# Fitting a nanobody to a helical face of a plasmid stabilization protein

A helical surface that mixes carboxylates with nonpolar side chains poses an awkward problem: a binder has to cover the greasy parts without stripping water from charges it cannot satisfy. The target here, a plasmid stabilization system protein from Alphaproteobacteria, offered such a face, with glutamates lying among methionine, alanines and aromatic rings.

Target sequence: MAFRLTPQAEMDIEEIASFIAVDSPSAAAGWYEKMLRRCRRLGEMPGLGVSRPEVRGGLRSLAAGNSLILYRQAADGAAEIVRVVHGARKWQDLLDG

Starting nanobody: QLQLVESGGGLVQAGGSLRLSCTASGFTATMGWFRQGPGKEREFVASISRTGGTTYYADSVKGRFTISRDNAKNTLYLQMNSLKSEDTAVYYCAALYFRSGQPEPRPSDVIYWGKGTRVTVSS

Backbone model:
Amino acid sequence: MAFRLTPQAEMDIEEIASFIAVDSPSAAAGWYEKMLRRCRRLGEMPGLGVSRPEVRGGLRSLAAGNSLILYRQAADGAAEIVRVVHGARKWQDLLDG
Amino acid sequence: QLQLVESGGGLVQAGGSLRLSCTASGFTATMGWFRQGPGKEREFVASISRTGGTTYYADSVKGRFTISRDNAKNTLYLQMNSLKSEDTAVYYCAALYFRSGQPEPRPSDVIYWGKGTRVTVSS
């Protein structure tokens, strides 16, 4: 199974990577590559994360270091990455927009 | 630290074309081009996300300039067609801090600047 990023998830990843790059381009590279590996793993094993029905049916989350990946399994079986949140910020409000 | 090195600038007649390149010494997220014309402040030209899925162009260059990148080569490109005398400037490669919801990148959003390459458009 494959994964794909929503436009917003792609922008989330871009913002986080550029934030890390302010201090360290090499740390940003490491974070980016690890994030892509985690997304690929979700494509292979969509059940790895925690179900979040209290927010929306079908939504799941996976902690990845200091990041949280929010995703769902799409109708075609792919893992669709909906959002990526860095640090301890309140992610529940991001989904309501 | 990140090094950005531009190349491809030069003298070209109005209506002509020129391709700028910028090689980065390491990982970049969003990249872009800025330019500074004679007696003017540095202004935004174009930007592109790491995946290439999001591009933005200043109104003055839309339809004439195309930004692209090759991540395997750590290289950013600017294809400039239908050049005008107003395009005469020093062009700077930039690695940007990306903020979703911003209308247009500003010089204050730049993490790393290149040294610049001069483009002169003659009549």
């Amino acid at each position: 199974m494959a994964f794909r990023l929503t436009p917003q998830a792609e922008m989330d990843i871009e913002e986080i990577a550029s934030f890390i790059a302010v201090d360290s381009p090499s740390a940003a590279a490491g974070w980016y590559e690890k994030m892509l590996r985690r997304c690929r793993r979700l494509g292979e094993m969509p059940g790895l994360g925690v179900s979040r029905p209290e927010v929306r049916g079908g939504l799941r989350s996976l902690a990845a270091g200091n990041s949280l990946i929010l995703y769902r399994q799409a109708a075609d079986g792919a893992a669709e990455i909906v959002r990526v949140v860095h640090g301890a910020r309140k992610w529940q409000d991001l989904l309501d927009g | 630290q990140l090094q950005l090195v531009e190349s491809g600038g030069g003298l070209v007649q109005a209506g002509g074309s020129l391709r700028l390149s910028c090689t980065a010494s390491g990982f970049t997220a969003t990249m872009g081009w800025f330019r500074q014309g004679p007696g003017k402040e540095r202004e935004f030209v174009a930007s592109i996300s790491r995946t290439g899925g999001t591009t933005y162009y200043a109104d003055s260059v839309k339809g004439r300039f195309t930004i692209s990148r090759d991540n395997a080569k750590n290289t950013l490109y600017l294809q400039m067609n239908s050049l005008k005398s107003e395009d005469t400037a020093v062009y700077y490669c930039a690695a940007l801090y990306f903020r979703s919801g911003q209308p247009e990148p500003r010089p204050s959003d730049v993490i790393y600047w290149g040294k610049g390459t001069r483009v002169t458009v003659s009549s």

All structures were predicted, and every effect came from comparing computed interfaces rather than from measurement. Residues are numbered sequentially along each chain, without an antibody numbering scheme.

In the starting model, the nanobody reached the target through its three loops, around positions 27 to 30, 49 to 51 and 97 to 112. Each variant was built on the best design so far, called the template, and compared with it.

## R99->G

Binder R99, in the third loop, only grazed target E15. When it was replaced by glycine, computed binding went down. G99 made no lasting contact, and its neighbor F98 lost a backbone hydrogen bond to target S18. Glycine may have loosened the loop, and removing a positive charge near an acidic surface may have added to the cost.

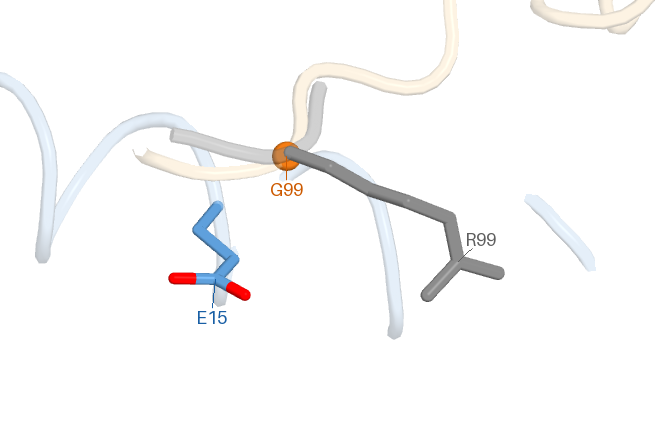
R99->G beside target E15, with the old side chain in gray, the new residue in orange and the target's residues in blue. In every panel, a dashed line is a polar contact in that particular model; the text goes by what most predictions agree on, which may be fewer bonds.

## F98->W

Binder F98 lay against target M11, E14 and E15 and made the backbone hydrogen bond to S18. The tryptophan variant came out behind in the prediction. W98 kept the hydrogen bond and the packing on the glutamates but lost M11, which suggested that the larger ring could not sit as phenylalanine had.

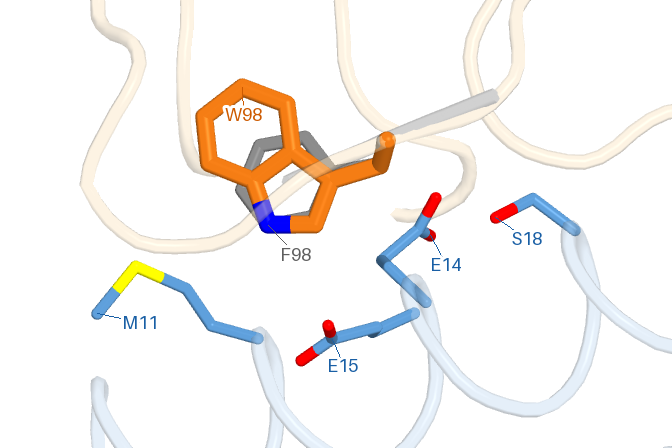
F98->W with target M11, E14, E15 and S18.

## A29->P and Y97->V

This variant changed binder A29, which rested on target S18, and binder Y97, which covered target S18 and F19. It was expected to be a much weaker binder and could not be placed reliably on the target. Proline might have distorted the first loop, or valine might have been too short to reach F19, but the effects could not be separated.

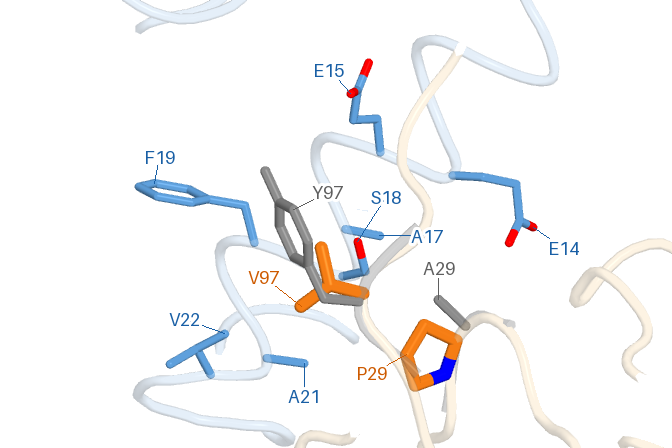
A29->P and Y97->V with target residues including A17, S18, F19 and V22.

## T30->F and L96->G

Binder T30 hydrogen-bonded to target E14 through both backbone and side chain, while binder L96 just brushed target S18. With phenylalanine and glycine in their places, computed binding fell sharply, and no dependable arrangement of the complex emerged. Phenylalanine lacked the threonine hydroxyl, and glycine may have removed support from the base of the third loop. Either could have contributed.

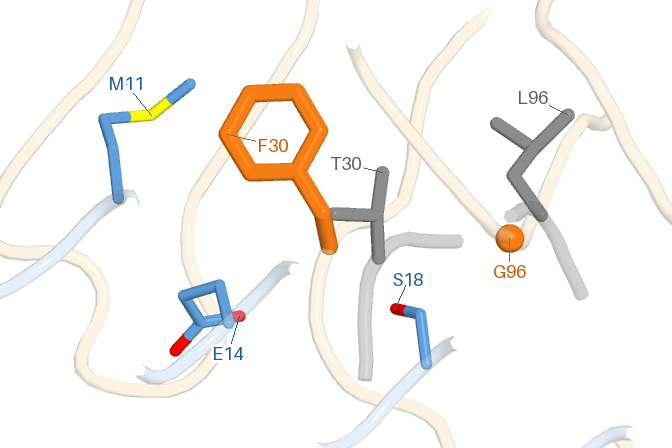
T30->F and L96->G with target M11, E14 and S18.

## S49->N and F98->H

Binder S49, in the second loop, sat against target E14, and was replaced together with F98, the ring over target M11, E14 and E15. The prediction put this variant behind the template.

N49 only skimmed target E10 and E14. H98 kept the glutamate contacts and the backbone bond to S18 but lost M11, and binder A29 came off target S18. New hydrogen bonds, from binder S100 to target E15 and from binder Y112 to the backbone of target A21, apparently did not make up for the lost packing.

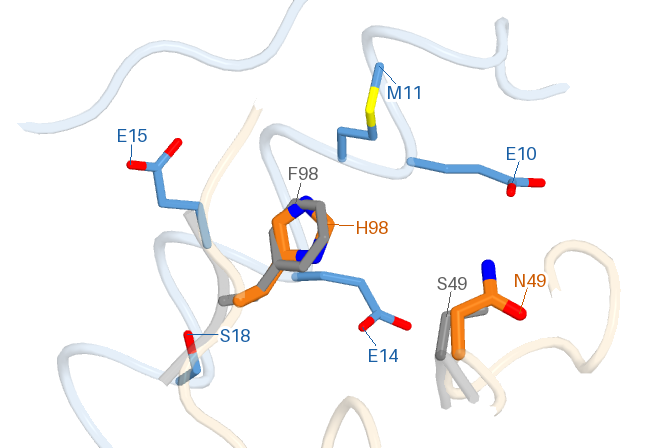
S49->N and F98->H with target E10, M11, E14, E15 and S18.

## F98->N

Here the binder's ring spanning target M11, E14 and E15 was exchanged for a small amide. The result was expected to be a weaker binder. N98 retained only the backbone hydrogen bond to target S18, although binder I111 now reached S18 and binder Y112 bonded to the backbone of target A21. The backbone bond at position 98 evidently did not need a ring, so the loss probably lay in side-chain packing.

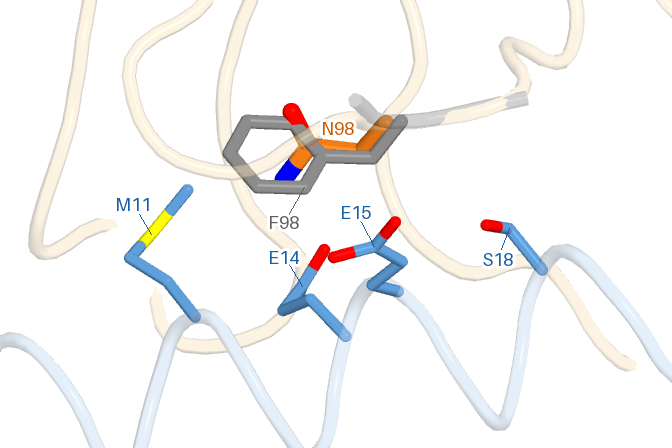
F98->N with target M11, E14, E15 and S18.

## Y97->R

The template was still the starting nanobody, with its Y97 against target S18 and F19. Arginine at this position came out ahead in the prediction, and the variant became the template. R97 leaned on F19 and no longer on S18, so the contacts alone did not explain the gain. A positive charge may have suited the acidic helix, although no salt bridge was seen.

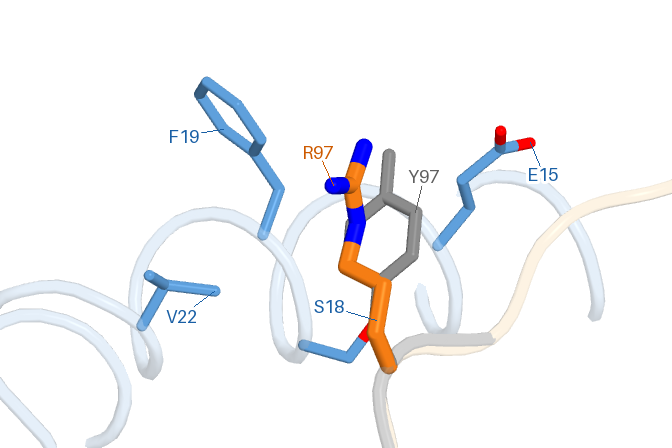
Y97->R with target E15, S18, F19 and V22.

## A29->Y

In the template carrying R97, binder A29 was tucked against target A17 and S18. Replacing it with tyrosine sent computed binding far down, leaving no trustworthy placement of the nanobody. As a lone replacement, this was direct evidence about position 29: the loop probably approached the helix closely enough to admit a methyl group but not a ring.

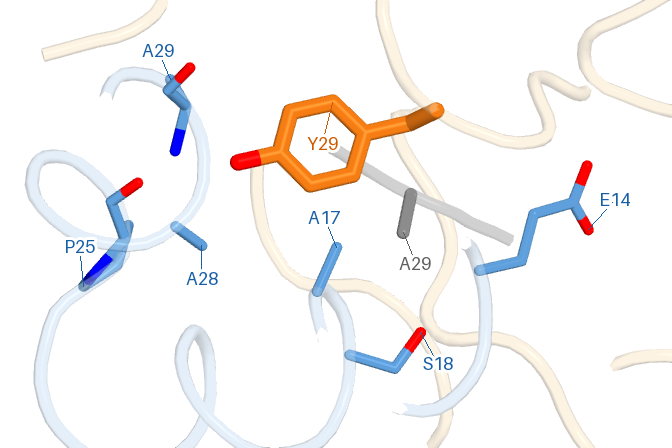
Binder A29->Y with target residues including E14, A17, S18 and P25.

## F27->L and S49->T

Binder F27 covered a largely nonpolar patch formed by target A17, A28, A29 and Y32, and binder S49 touched target E14. The leucine and threonine variant came out far behind in the prediction, with its position on the target uncertain. Leucine may have covered the patch less well than a flat ring, or branched threonine may have crowded the second loop. Neither was tested alone.

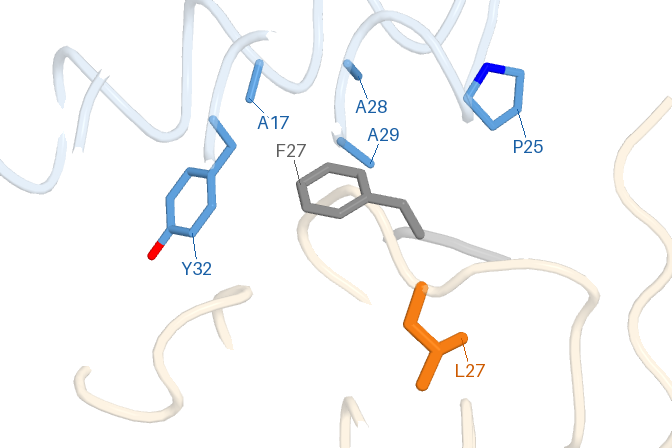
Binder F27->L with target A17, P25, A28, A29 and Y32.

## T30->Y and S49->H

Both replaced binder residues met target E14, T30 through hydrogen bonds and S49 through packing. Computed binding went up, and the pair joined R97 in the template.

Y30 kept the backbone hydrogen bond to E14 and traded the side-chain bond for packing, while H49 also lay against E14. Nearby, binder T51 gained packing on target E10 and both backbone and side-chain hydrogen bonds to E14. The rings plausibly enclosed the glutamate while T51 helped satisfy its carboxylate, though the gain belonged to the pair. An aromatic residue could evidently fit at position 30, so the earlier result with T30->F and L96->G was no general verdict against rings there.

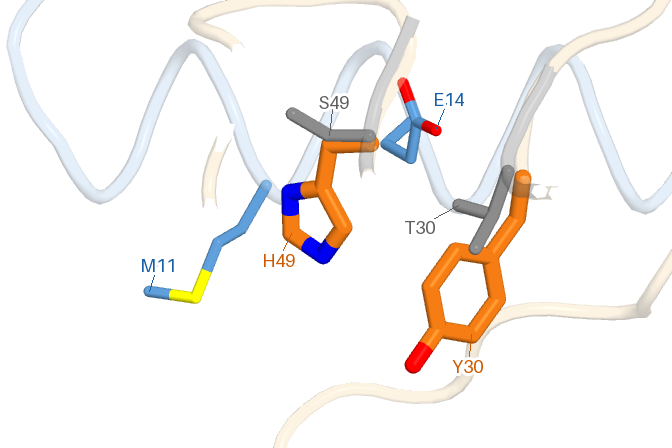
T30->Y and S49->H with target M11 and E14.

## F98->Y

This replacement added only a hydroxyl to the binder ring that lay on target M11, E14 and E15. The variant was expected to bind more weakly than the template. Y98 kept all that packing and the backbone bond to target S18, so the contacts offered no explanation. One possibility was the cost of partly burying a hydroxyl without a partner.

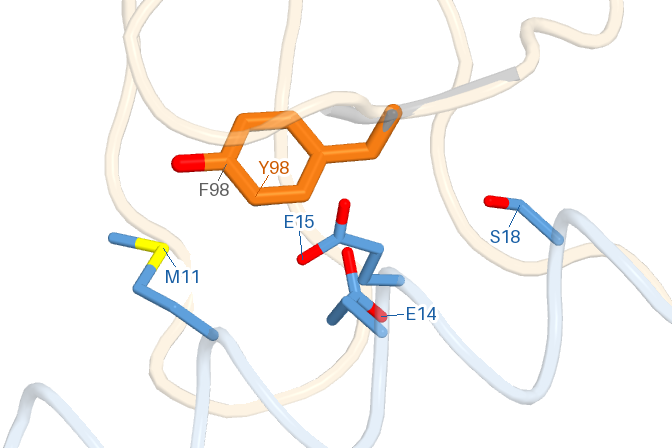
F98->Y with target M11, E14, E15 and S18.

## A29->K and R50->L

Binder A29 sat against target A17 and S18, while binder R50 made a backbone hydrogen bond to target E14 and lay along target Y32. With lysine and leucine substituted, computed binding dropped steeply and the model found no convincing complex. Lysine may have been too large for position 29, as tyrosine seemed to be, but losing the arginine against Y32 could also have mattered.

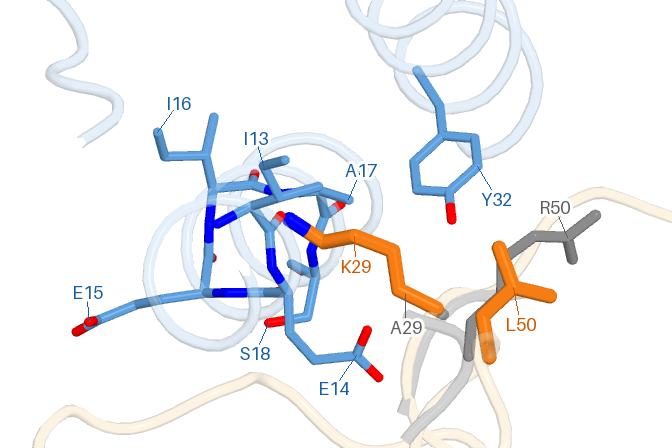
Binder A29->K and R50->L, overlaid on the template's pose, with target residues including E14, A17, S18 and Y32.

## I48->R

Binder I48, just before H49, had only marginal contact with target E14. The arginine variant fell far behind in the prediction and had no well-defined binding position. Isoleucine at this place in a nanobody usually points into the fold, so a charge here may have unsettled the second loop. Being near a glutamate was not enough to make arginine useful.

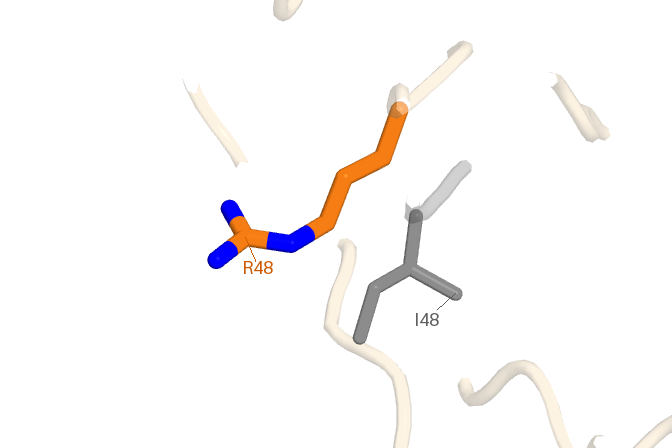
I48->R, with no target residue near enough to be drawn.

## H49->N

Binder H49, which lay against target E14, was changed on its own to asparagine. This variant was expected to be a much weaker binder. N49 still touched E14, but binder Y30 lost its packing on that glutamate, and binder T51 lost both its packing on target E10 and its backbone hydrogen bond to E14. In this template, histidine therefore seemed to hold its neighbors in position, a role that its own contact did not reveal.

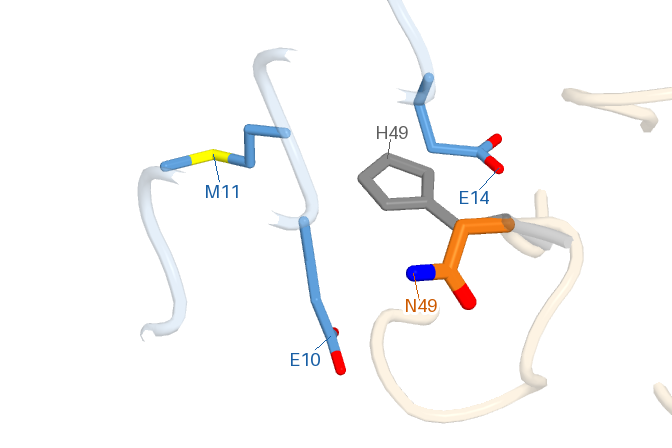
H49->N with target E10, M11 and E14.

## F27->Y and L96->Y

In this template, binder F27 rested on target A28, A29 and Y32, and binder L96 scarcely reached target S18. Tyrosine at both positions lowered computed binding greatly, and the nanobody could not be docked with confidence. A hydroxyl on the alanine-rich patch or extra bulk at the base of the third loop could each have been responsible.

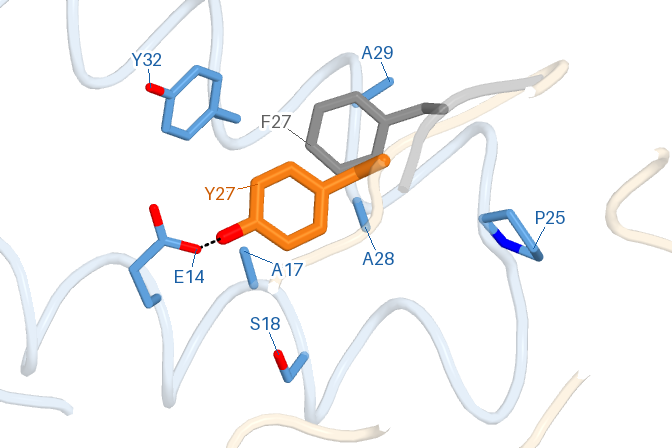
Binder F27->Y with target residues including A17, A28, A29 and Y32.

## F27->W and A29->Y

Both replacements enlarged residues of the binder's first loop: F27, on target A28, A29 and Y32, and the binder's own A29, on target A17 and S18. The prediction left this variant far behind, without a reliable binding geometry. A29->Y had done the same by itself in an earlier template, probably through crowding, so little could be concluded about tryptophan at position 27.

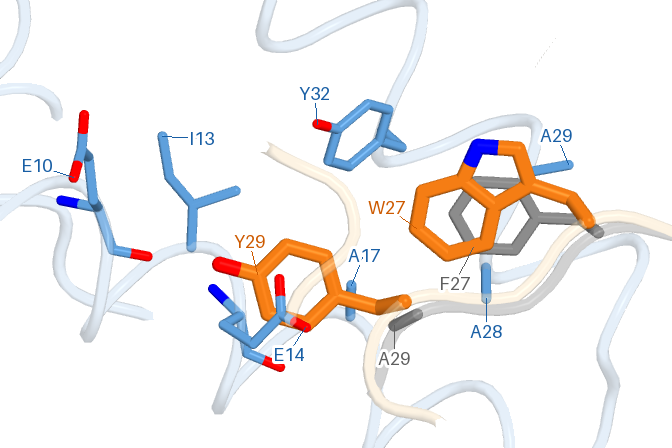
Binder F27->W and A29->Y, overlaid on the template's pose, with target residues including A17, A28, A29 and Y32.

## The design with T30->Y, S49->H and Y97->R

The best design carried these three replacements and came out far ahead of the starting nanobody in the prediction, with a confidently modelled interface.

Final sequence: QLQLVESGGGLVQAGGSLRLSCTASGFTAYMGWFRQGPGKEREFVASIHRTGGTTYYADSVKGRFTISRDNAKNTLYLQMNSLKSEDTAVYYCAALRFRSGQPEPRPSDVIYWGKGTRVTVSS

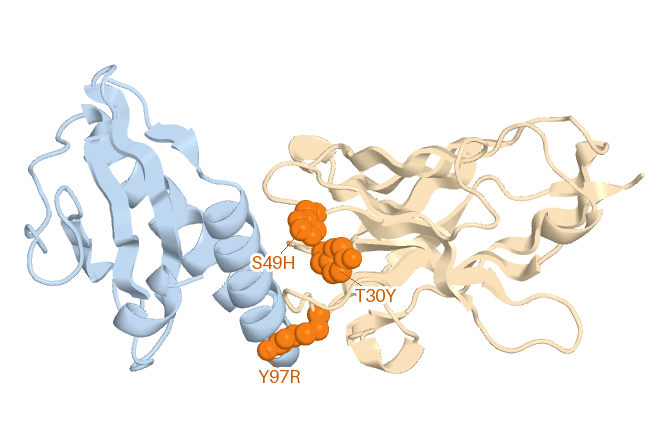
The whole final complex, with the target in pale blue, the binder in pale orange and the side chains from T30->Y, S49->H and Y97->R as orange spheres.

## What the predictions favored against this target

The predictions favored a binder that surrounded target E14 with both packing and hydrogen bonds. Binder Y30, H49 and F98 lay against it, Y30, R50 and T51 made backbone hydrogen bonds to it, and T51 added a side-chain bond. T51 also touched target E10 and I13 and hydrogen-bonded to target Y32, against which R50 rested. With tyrosine at position 30, histidine was strongly preferred to asparagine at 49.

In the third loop, they favored plain phenylalanine at 98, across target M11, E14 and E15, over the larger or more polar alternatives tried. At 97, arginine was preferred to tyrosine against target F19. Binder I111 and Y112 extended the interface over target V22 and P25, though neither was varied.

In the first loop, they favored a small residue, alanine, at binder position 29 against target A17 and S18. Phenylalanine at 27 remained the safest cover for target A28, A29 and Y32, although it was only ever replaced alongside another residue. The changes to avoid, by these predictions, were bulk at binder position 29, polarity or extra size at 98, and drastic replacements such as I48->R and R99->G, at residues that hardly met the target but may have supported the loops that did.